Editing a minibinder against a four helix bundle protein

The target was a four helix bundle protein from Bacteroidota.

Target sequence, possibly one domain of the protein: MQNYQELKVWQKAHKMVLDIYKITDGFPKTETFGLVSQIRRSGISVAANLAEGCGKNKTPDIANYFQMSLGSLHETEYYMLVSKDLQYITSQTFEEKNSDLKEIKAMLVSLIKTVRSARNTIS

Starting binder sequence: MLHIQLQFLVHILQNFAGKLTPEQAEIVARAKAAYDYIRKEGIDETPSAKKTQREFIEMLKKIIGEIEQ

This is the structural model for those sequences.
Amino acid sequence: MQNYQELKVWQKAHKMVLDIYKITDGFPKTETFGLVSQIRRSGISVAANLAEGCGKNKTPDIANYFQMSLGSLHETEYYMLVSKDLQYITSQTFEEKNSDLKEIKAMLVSLIKTVRSARNTIS
Amino acid sequence: MLHIQLQFLVHILQNFAGKLTPEQAEIVARAKAAYDYIRKEGIDETPSAKKTQREFIEMLKKIIGEIEQ
Repeated sequence: MQNYQELKVWQKAHKMVLDIYKITDGFPKTETFGLVSQIRRSGISVAANLAEGCGKNKTPDIANYFQMSLGSLHETEYYMLVSKDLQYITSQTFEEKNSDLKEIKAMLVSLIKTVRSARNTIS
Repeated sequence: MLHIQLQFLVHILQNFAGKLTPEQAEIVARAKAAYDYIRKEGIDETPSAKKTQREFIEMLKKIIGEIEQ
């Protein structure tokens, strides 16, 4: 079941990963095994945990993976802020990517709530 | 945001297809058809389309609860 690629939230997360790779190509080479490695790992984990959760067949398992994706998103937000404060990216690039991350976050929060609020119809 | 929730619920219930009764599977198929139509027509935010999406979201949540008992 590889249809997670149809989900809007995954498509946005995947695009964000590709953006991170493009942005970090311009970082100082001294960061290759530091900030570049860390932000790429956390960014990939956002999309990878979404994909993993979509393959589960029990809602608690789905919610757990989506929660891990949200954790990786928070981590990526921090690394993006560090990149701006170290002046590796402009304030404009930071605002654009931070806005993209907040949109994905809103989607993740909504989907976790939706899965956890699924009703029990047995009377 | 309703279309995000509706798409997702259809997706996870399609993954549960072997656990669905024929009646439940029909509801999932109708929800998918409604989602596809609403997105194709770009009418997600109209009051009637919002109501339709909310109704399917609640129906799909009920199905999840039924199959996870």

All structures and changes in binding described here were computed predictions, not laboratory measurements.

The first step put leucine in place of Phe8, in the binder's first helix. The phenylalanine had rested against a hydrophobic patch made of the target's Leu7, Ile62, Phe66, Leu111 and Val115. In the prediction, the Leu8 variant looked like a better binder than the starting design, and it became the current lead. Leucine touched only Phe66, Leu111 and Val115, while the binder's Gln5 gained a hydrogen bond to target Ser110. A smaller side chain that was still hydrophobic may have let the helix settle more comfortably.

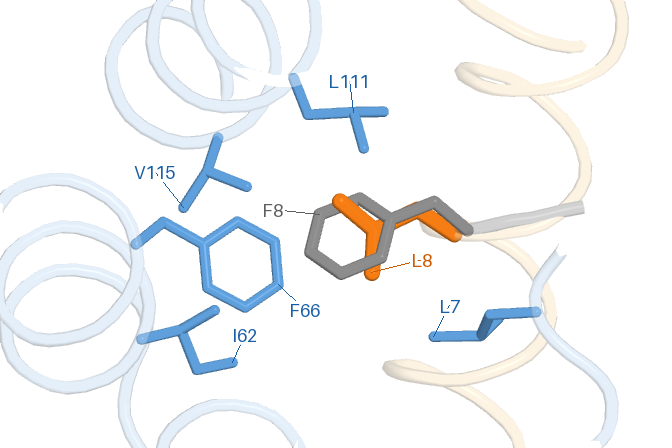
Leucine (new, orange) in place of binder Phe8 (old, gray), with target Leu7, Ile62, Phe66, Leu111 and Val115 in blue. Each close-up shows one of several predicted models, with close polar atoms joined by dashes; the text counts only contacts that most of the models share.

Next came phenylalanine in place of Gln69, the binder's C-terminal residue, which had only grazed target Ile122. The binder's predicted hold on the target was far weaker, and the edit was dropped. The model could not place this variant reliably, so there were no contacts to explain the loss.

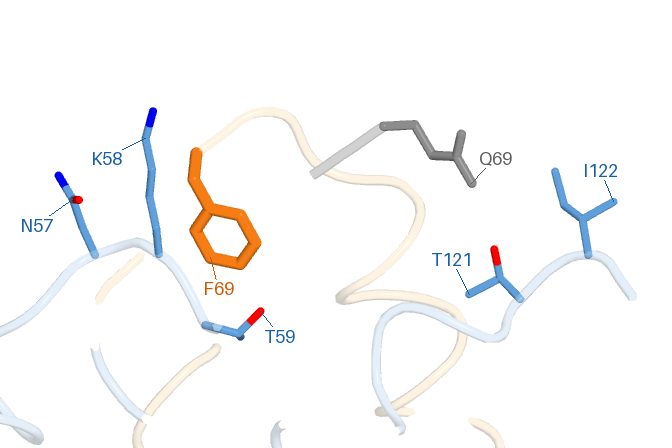
Phenylalanine in place of binder Gln69, laid onto the earlier design's pose, near target Asn57, Lys58, Thr59, Thr121 and Ile122.

One position earlier, in the binder's third helix, tyrosine went in place of Glu68. The glutamate had lain against target Thr59, hydrogen bonding to both its side chain and its backbone. The model suggested that this edit left affinity much lower than before, so Glu68 stayed. No trustworthy binding arrangement emerged. A carboxylate can accept several hydrogen bonds at once, and a bulky ring with a single hydroxyl probably could not reproduce that grip.

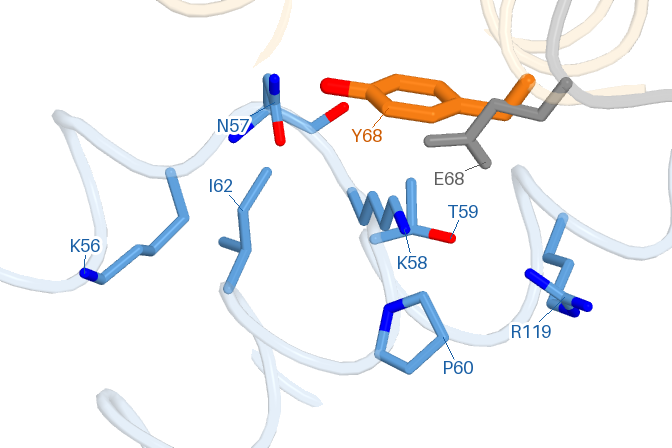
Tyrosine in place of binder Glu68, with target residues including Thr59, Pro60, Ile62 and Arg119.

Back in the binder's first helix, isoleucine was tried in place of Gln7, which had hydrogen bonded to the backbone of target Glu6 and Lys8 and leaned on Leu7 between them. The Ile7 variant was predicted to be a worse binder than the current lead and was set aside. Isoleucine touched only Glu6, and the bond from binder Gln5 to target Ser110 disappeared. New polar contacts formed elsewhere, from binder His11 and Lys32 to target Glu6 and from binder Asn15 to the backbone of target Lys56. They apparently did not make up for glutamine's backbone bonds, which a hydrocarbon side chain cannot form.

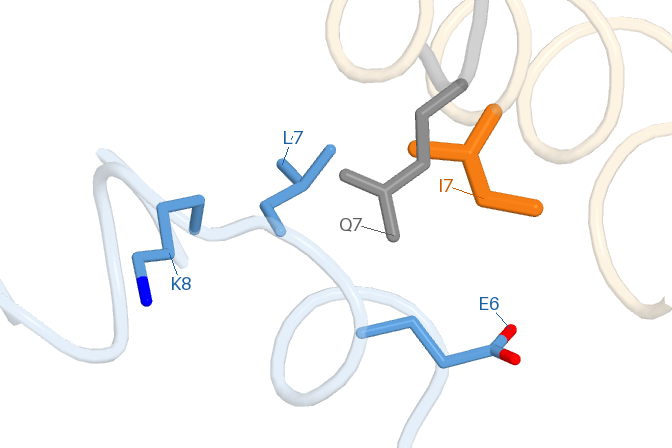
Isoleucine in place of binder Gln7, beside target Glu6, Leu7 and Lys8.

A turn along that helix, asparagine went in place of His11. The histidine had touched target Gln2, Asn3 and Leu7 and hydrogen bonded to the backbone of Gln2 and Cys54. The binder's modelled hold was essentially unchanged, and the current lead kept histidine. Asparagine bonded to the side chain and backbone of target Asn3 and still touched Leu7, which suggested an even trade of polar contacts.

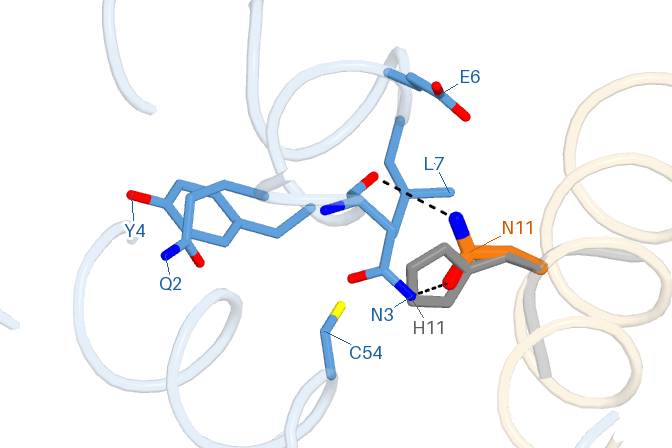
Asparagine in place of binder His11, with target residues including Gln2, Asn3, Leu7 and Cys54.

The following step put lysine in place of the binder's Leu8, which had nestled against target Phe66, Leu111 and Val115. According to the model, this left affinity far lower, and leucine was retained. The variant had no dependable placement on the target. The likely cause was the cost of stripping water from a charged group to bury it among hydrophobic side chains.

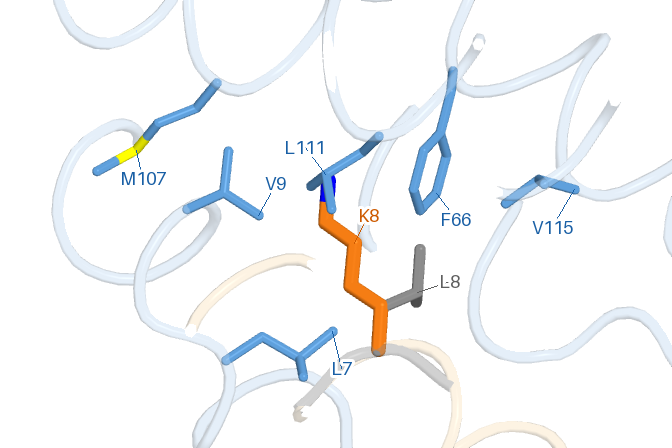
Lysine in place of binder Leu8, laid onto the earlier design's pose, with target residues including Phe66, Leu111 and Val115.

In the binder's third helix, tyrosine was then put in place of Ile64, whose contact had been target Ala118. The Tyr64 variant came out of the prediction as a worse binder than the current lead and was not kept. Tyrosine still touched Ala118 and also reached target Thr59, bonding to its side chain and backbone, but binder Leu8 lost contact with target Val115. The larger ring may have won its hydrogen bonds at the expense of the hydrophobic fit.

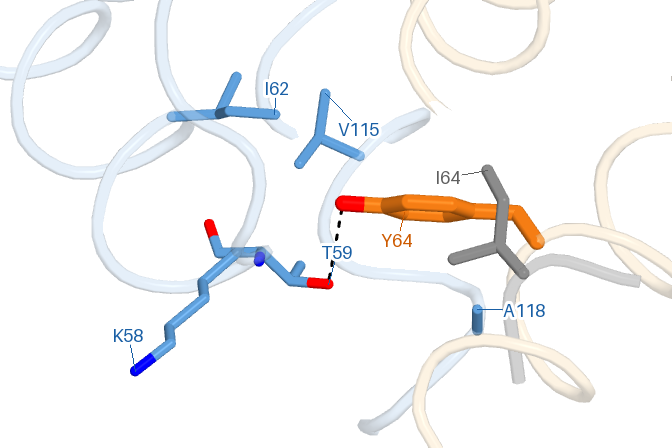
Tyrosine in place of binder Ile64, near target Lys58, Thr59, Ile62, Val115 and Ala118.

In the same helix, arginine went in place of Lys62, which had made only glancing contact with target Thr121. The binder's computed hold on the target was stronger, and this variant, carrying Leu8 and Arg62, became the current lead. Arginine also did little more than brush Thr121, so the contacts did not explain the gain.

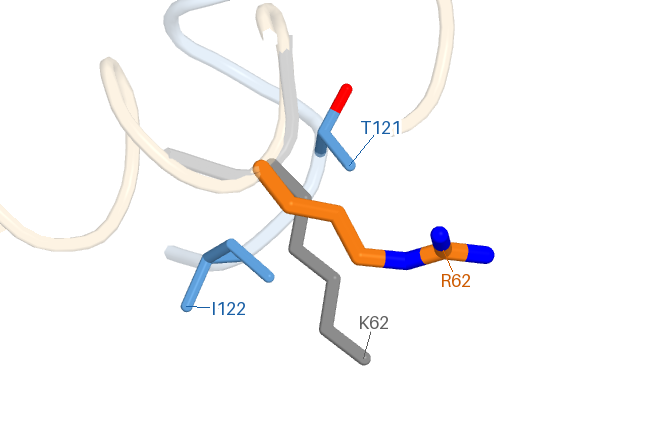
Arginine in place of binder Lys62, near target Thr121 and Ile122.

The next edit was aspartate in place of Arg39, in the binder's second helix. The arginine had held its positive charge close to that of target Lys8. The model suggested that the edit left affinity much higher than before, and Asp39 joined Leu8 and Arg62 in the current lead. Aspartate formed a salt bridge with Lys8. The binder's His3 also came to rest against that lysine, and its Met1 reached target Ser110. Reversing the charge probably helped twice, by removing a repulsion and adding an attraction at the same spot.

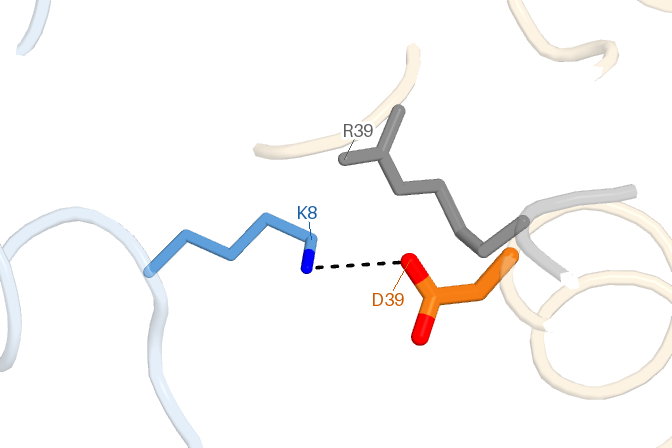
Aspartate in place of binder Arg39, beside target Lys8.

At the binder's N-terminus, aspartate was tried in place of Met1, which had stretched across target Ala106, Met107 and Ser110. As modelled, the Asp1 variant looked like a worse binder than the current lead, so methionine stayed. Aspartate only skimmed Ser110, although binder His11 gained a bond to the backbone of target Cys54. A short, charged side chain was presumably a poor cover for this largely nonpolar surface.

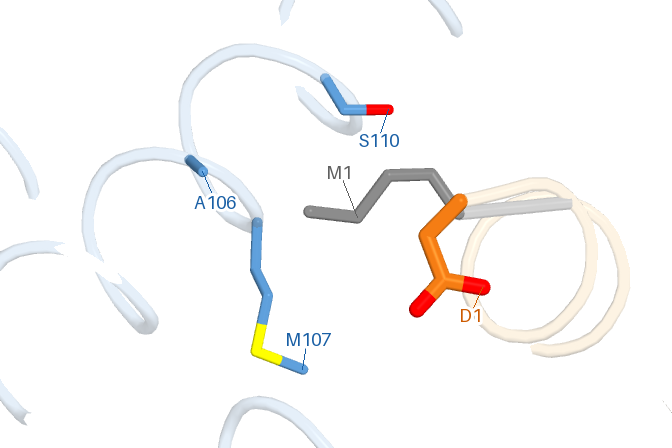
Aspartate in place of binder Met1, near target Ala106, Met107 and Ser110.

Glutamine then went in place of Phe16, in the binder's first helix, where the ring had leaned on Asn57 in a target loop. The predicted hold was about the same, and the edit was not carried forward. Glutamine kept that contact and added a hydrogen bond to the Asn57 backbone. Binder His11 and Asn15 picked up target Gln2, while His11 let go of target Asn3. The new bond may have been worth little more than the bonds to water it replaced.

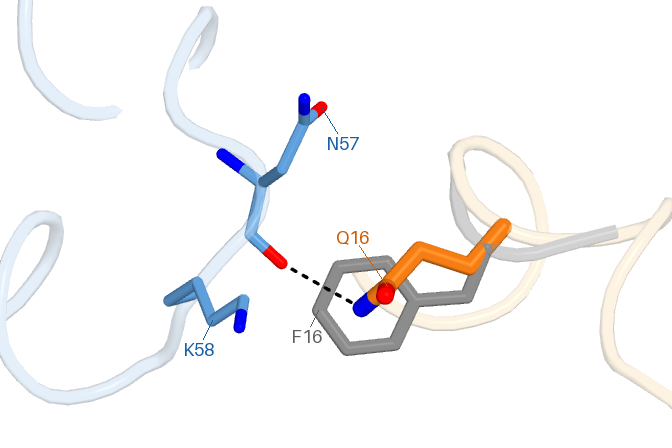
Glutamine in place of binder Phe16, beside target Asn57 and Lys58.

Also in the first helix, glutamine was put in place of Ile12, which had sat against target Ile62. The model indicated that this left affinity far lower, and the current lead kept isoleucine. Glutamine still touched Ile62, but contacts were lost elsewhere: binder Ile4 with target Lys8, binder Leu8 with target Val115, and a salt bridge from binder Glu68 to target Arg119. A polar amide against the hydrophobic patch may have disturbed the seating of the whole binder.

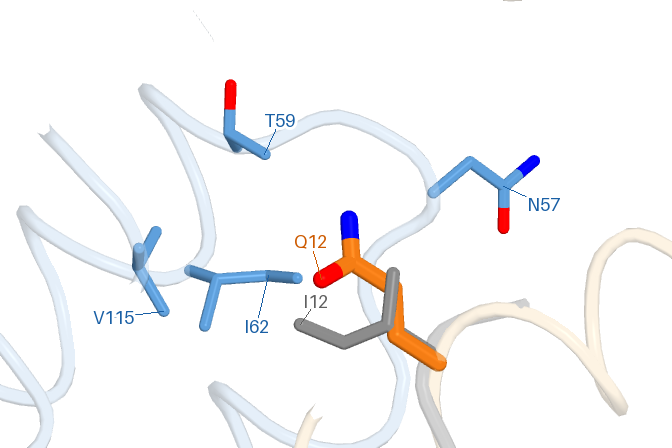
Glutamine in place of binder Ile12, with target Asn57, Thr59, Ile62 and Val115.

In the binder's second helix, phenylalanine went in place of Tyr35, which had scarcely reached target Lys8. The Phe35 variant was predicted to be neither a better nor a worse binder than the current lead, and it was not adopted. Its contact with Lys8 was just as marginal, so the missing hydroxyl had probably contributed little.

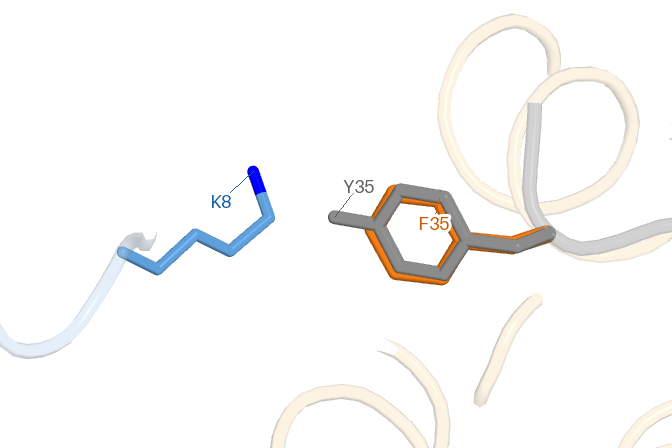
Phenylalanine in place of binder Tyr35, near target Lys8.

Another step put tyrosine in place of the binder's His11, which in the current lead touched target Asn3, Leu7 and Cys54. The computed hold on the target was effectively unchanged, and histidine remained. Tyrosine kept those neighbours and added target Gln2 and Tyr4. Together with the asparagine result, this suggested a tolerant position where broader contact brought no net benefit.

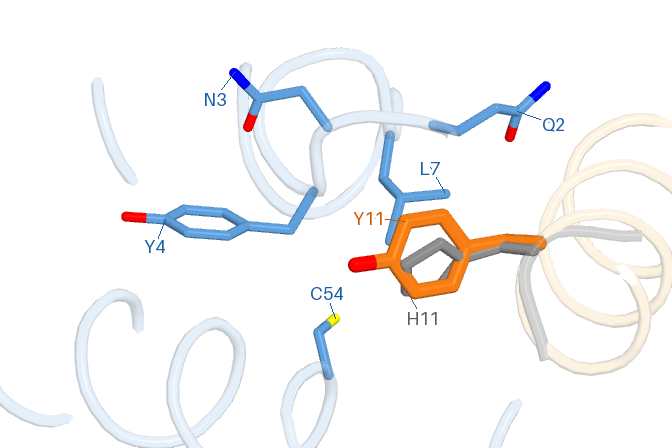
Tyrosine in place of binder His11, with target Gln2, Asn3, Tyr4, Leu7 and Cys54.

Leucine was tried in place of the binder's Phe16, again removing the ring that lay on target Asn57. The model suggested that this left affinity about where it was, so the current lead stood. Leucine rested on Asn57 as well. With aromatic, aliphatic and polar side chains faring alike, this contact seemed to demand no particular chemistry.

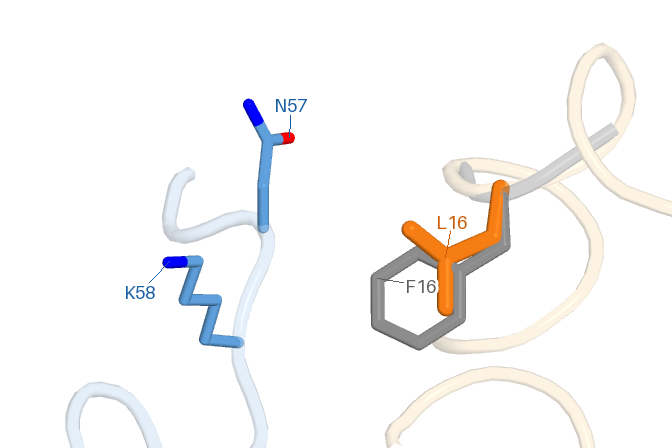
Leucine in place of binder Phe16, beside target Asn57 and Lys58.

Phenylalanine then went in place of the binder's Met1, which had covered target Ala106, Met107 and Ser110. In the prediction, the Phe1 variant looked like neither a better nor a worse binder than the current lead, and methionine was kept. The ring covered the same residues. Given the aspartate result, what mattered here was probably nonpolar bulk more than exact shape.

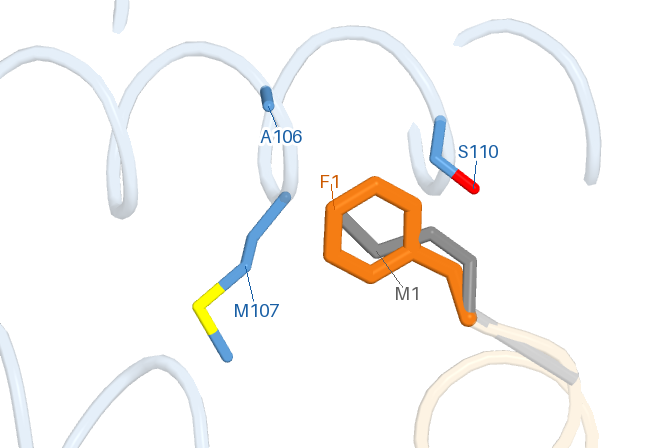
Phenylalanine in place of binder Met1, near target Ala106, Met107 and Ser110.

The best design overall carried leucine in place of Phe8, aspartate in place of Arg39 and arginine in place of Lys62. It was predicted to bind far better than the starting design, and its interface was modelled with confidence.

Final binder sequence: MLHIQLQLLVHILQNFAGKLTPEQAEIVARAKAAYDYIDKEGIDETPSAKKTQREFIEMLKRIIGEIEQ

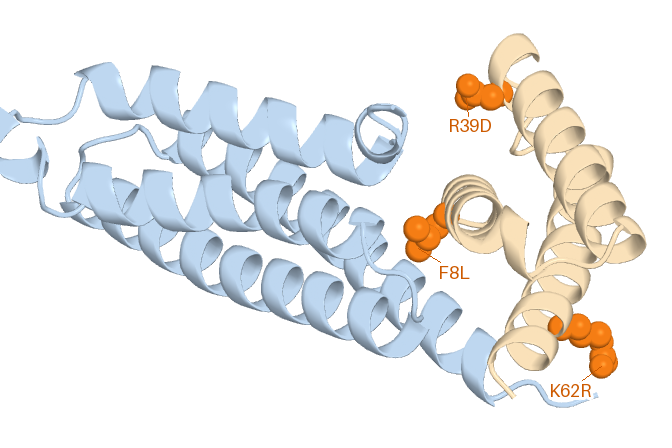
The whole final complex, with the target in pale blue, the binder in pale orange and the side chains that differ from the start as orange spheres.

Taken together, the predictions favored a binder whose first helix laid hydrophobic side chains on the target's nonpolar surface. At binder position 8, facing target Phe66, Leu111 and Val115, leucine did better than phenylalanine. Position 12 favored isoleucine against target Ile62, and position 1 accepted methionine or phenylalanine over target Ala106 and Met107. The charged or polar replacement tried at each of these positions lowered predicted binding, sharply so at 8 and 12.

Around that surface, the predictions favored well-matched polar groups on the binder: aspartate at 39 opposite target Lys8, glutamine at 7 for the backbone of target Glu6 and Lys8, and glutamate at 68 for target Thr59 and Arg119. They also preferred arginine to lysine at binder position 62, for reasons the contacts left unclear. Binder positions 11, 16 and 35 tolerated the replacements tried, with no reward for extra contacts.

The things to avoid, by these predictions, were a positive charge beside target Lys8, charged or polar groups on the hydrophobic surface, loss of the binder's Gln7 hydrogen bonds, and bulky aromatic rings at binder positions 64, 68 and 69.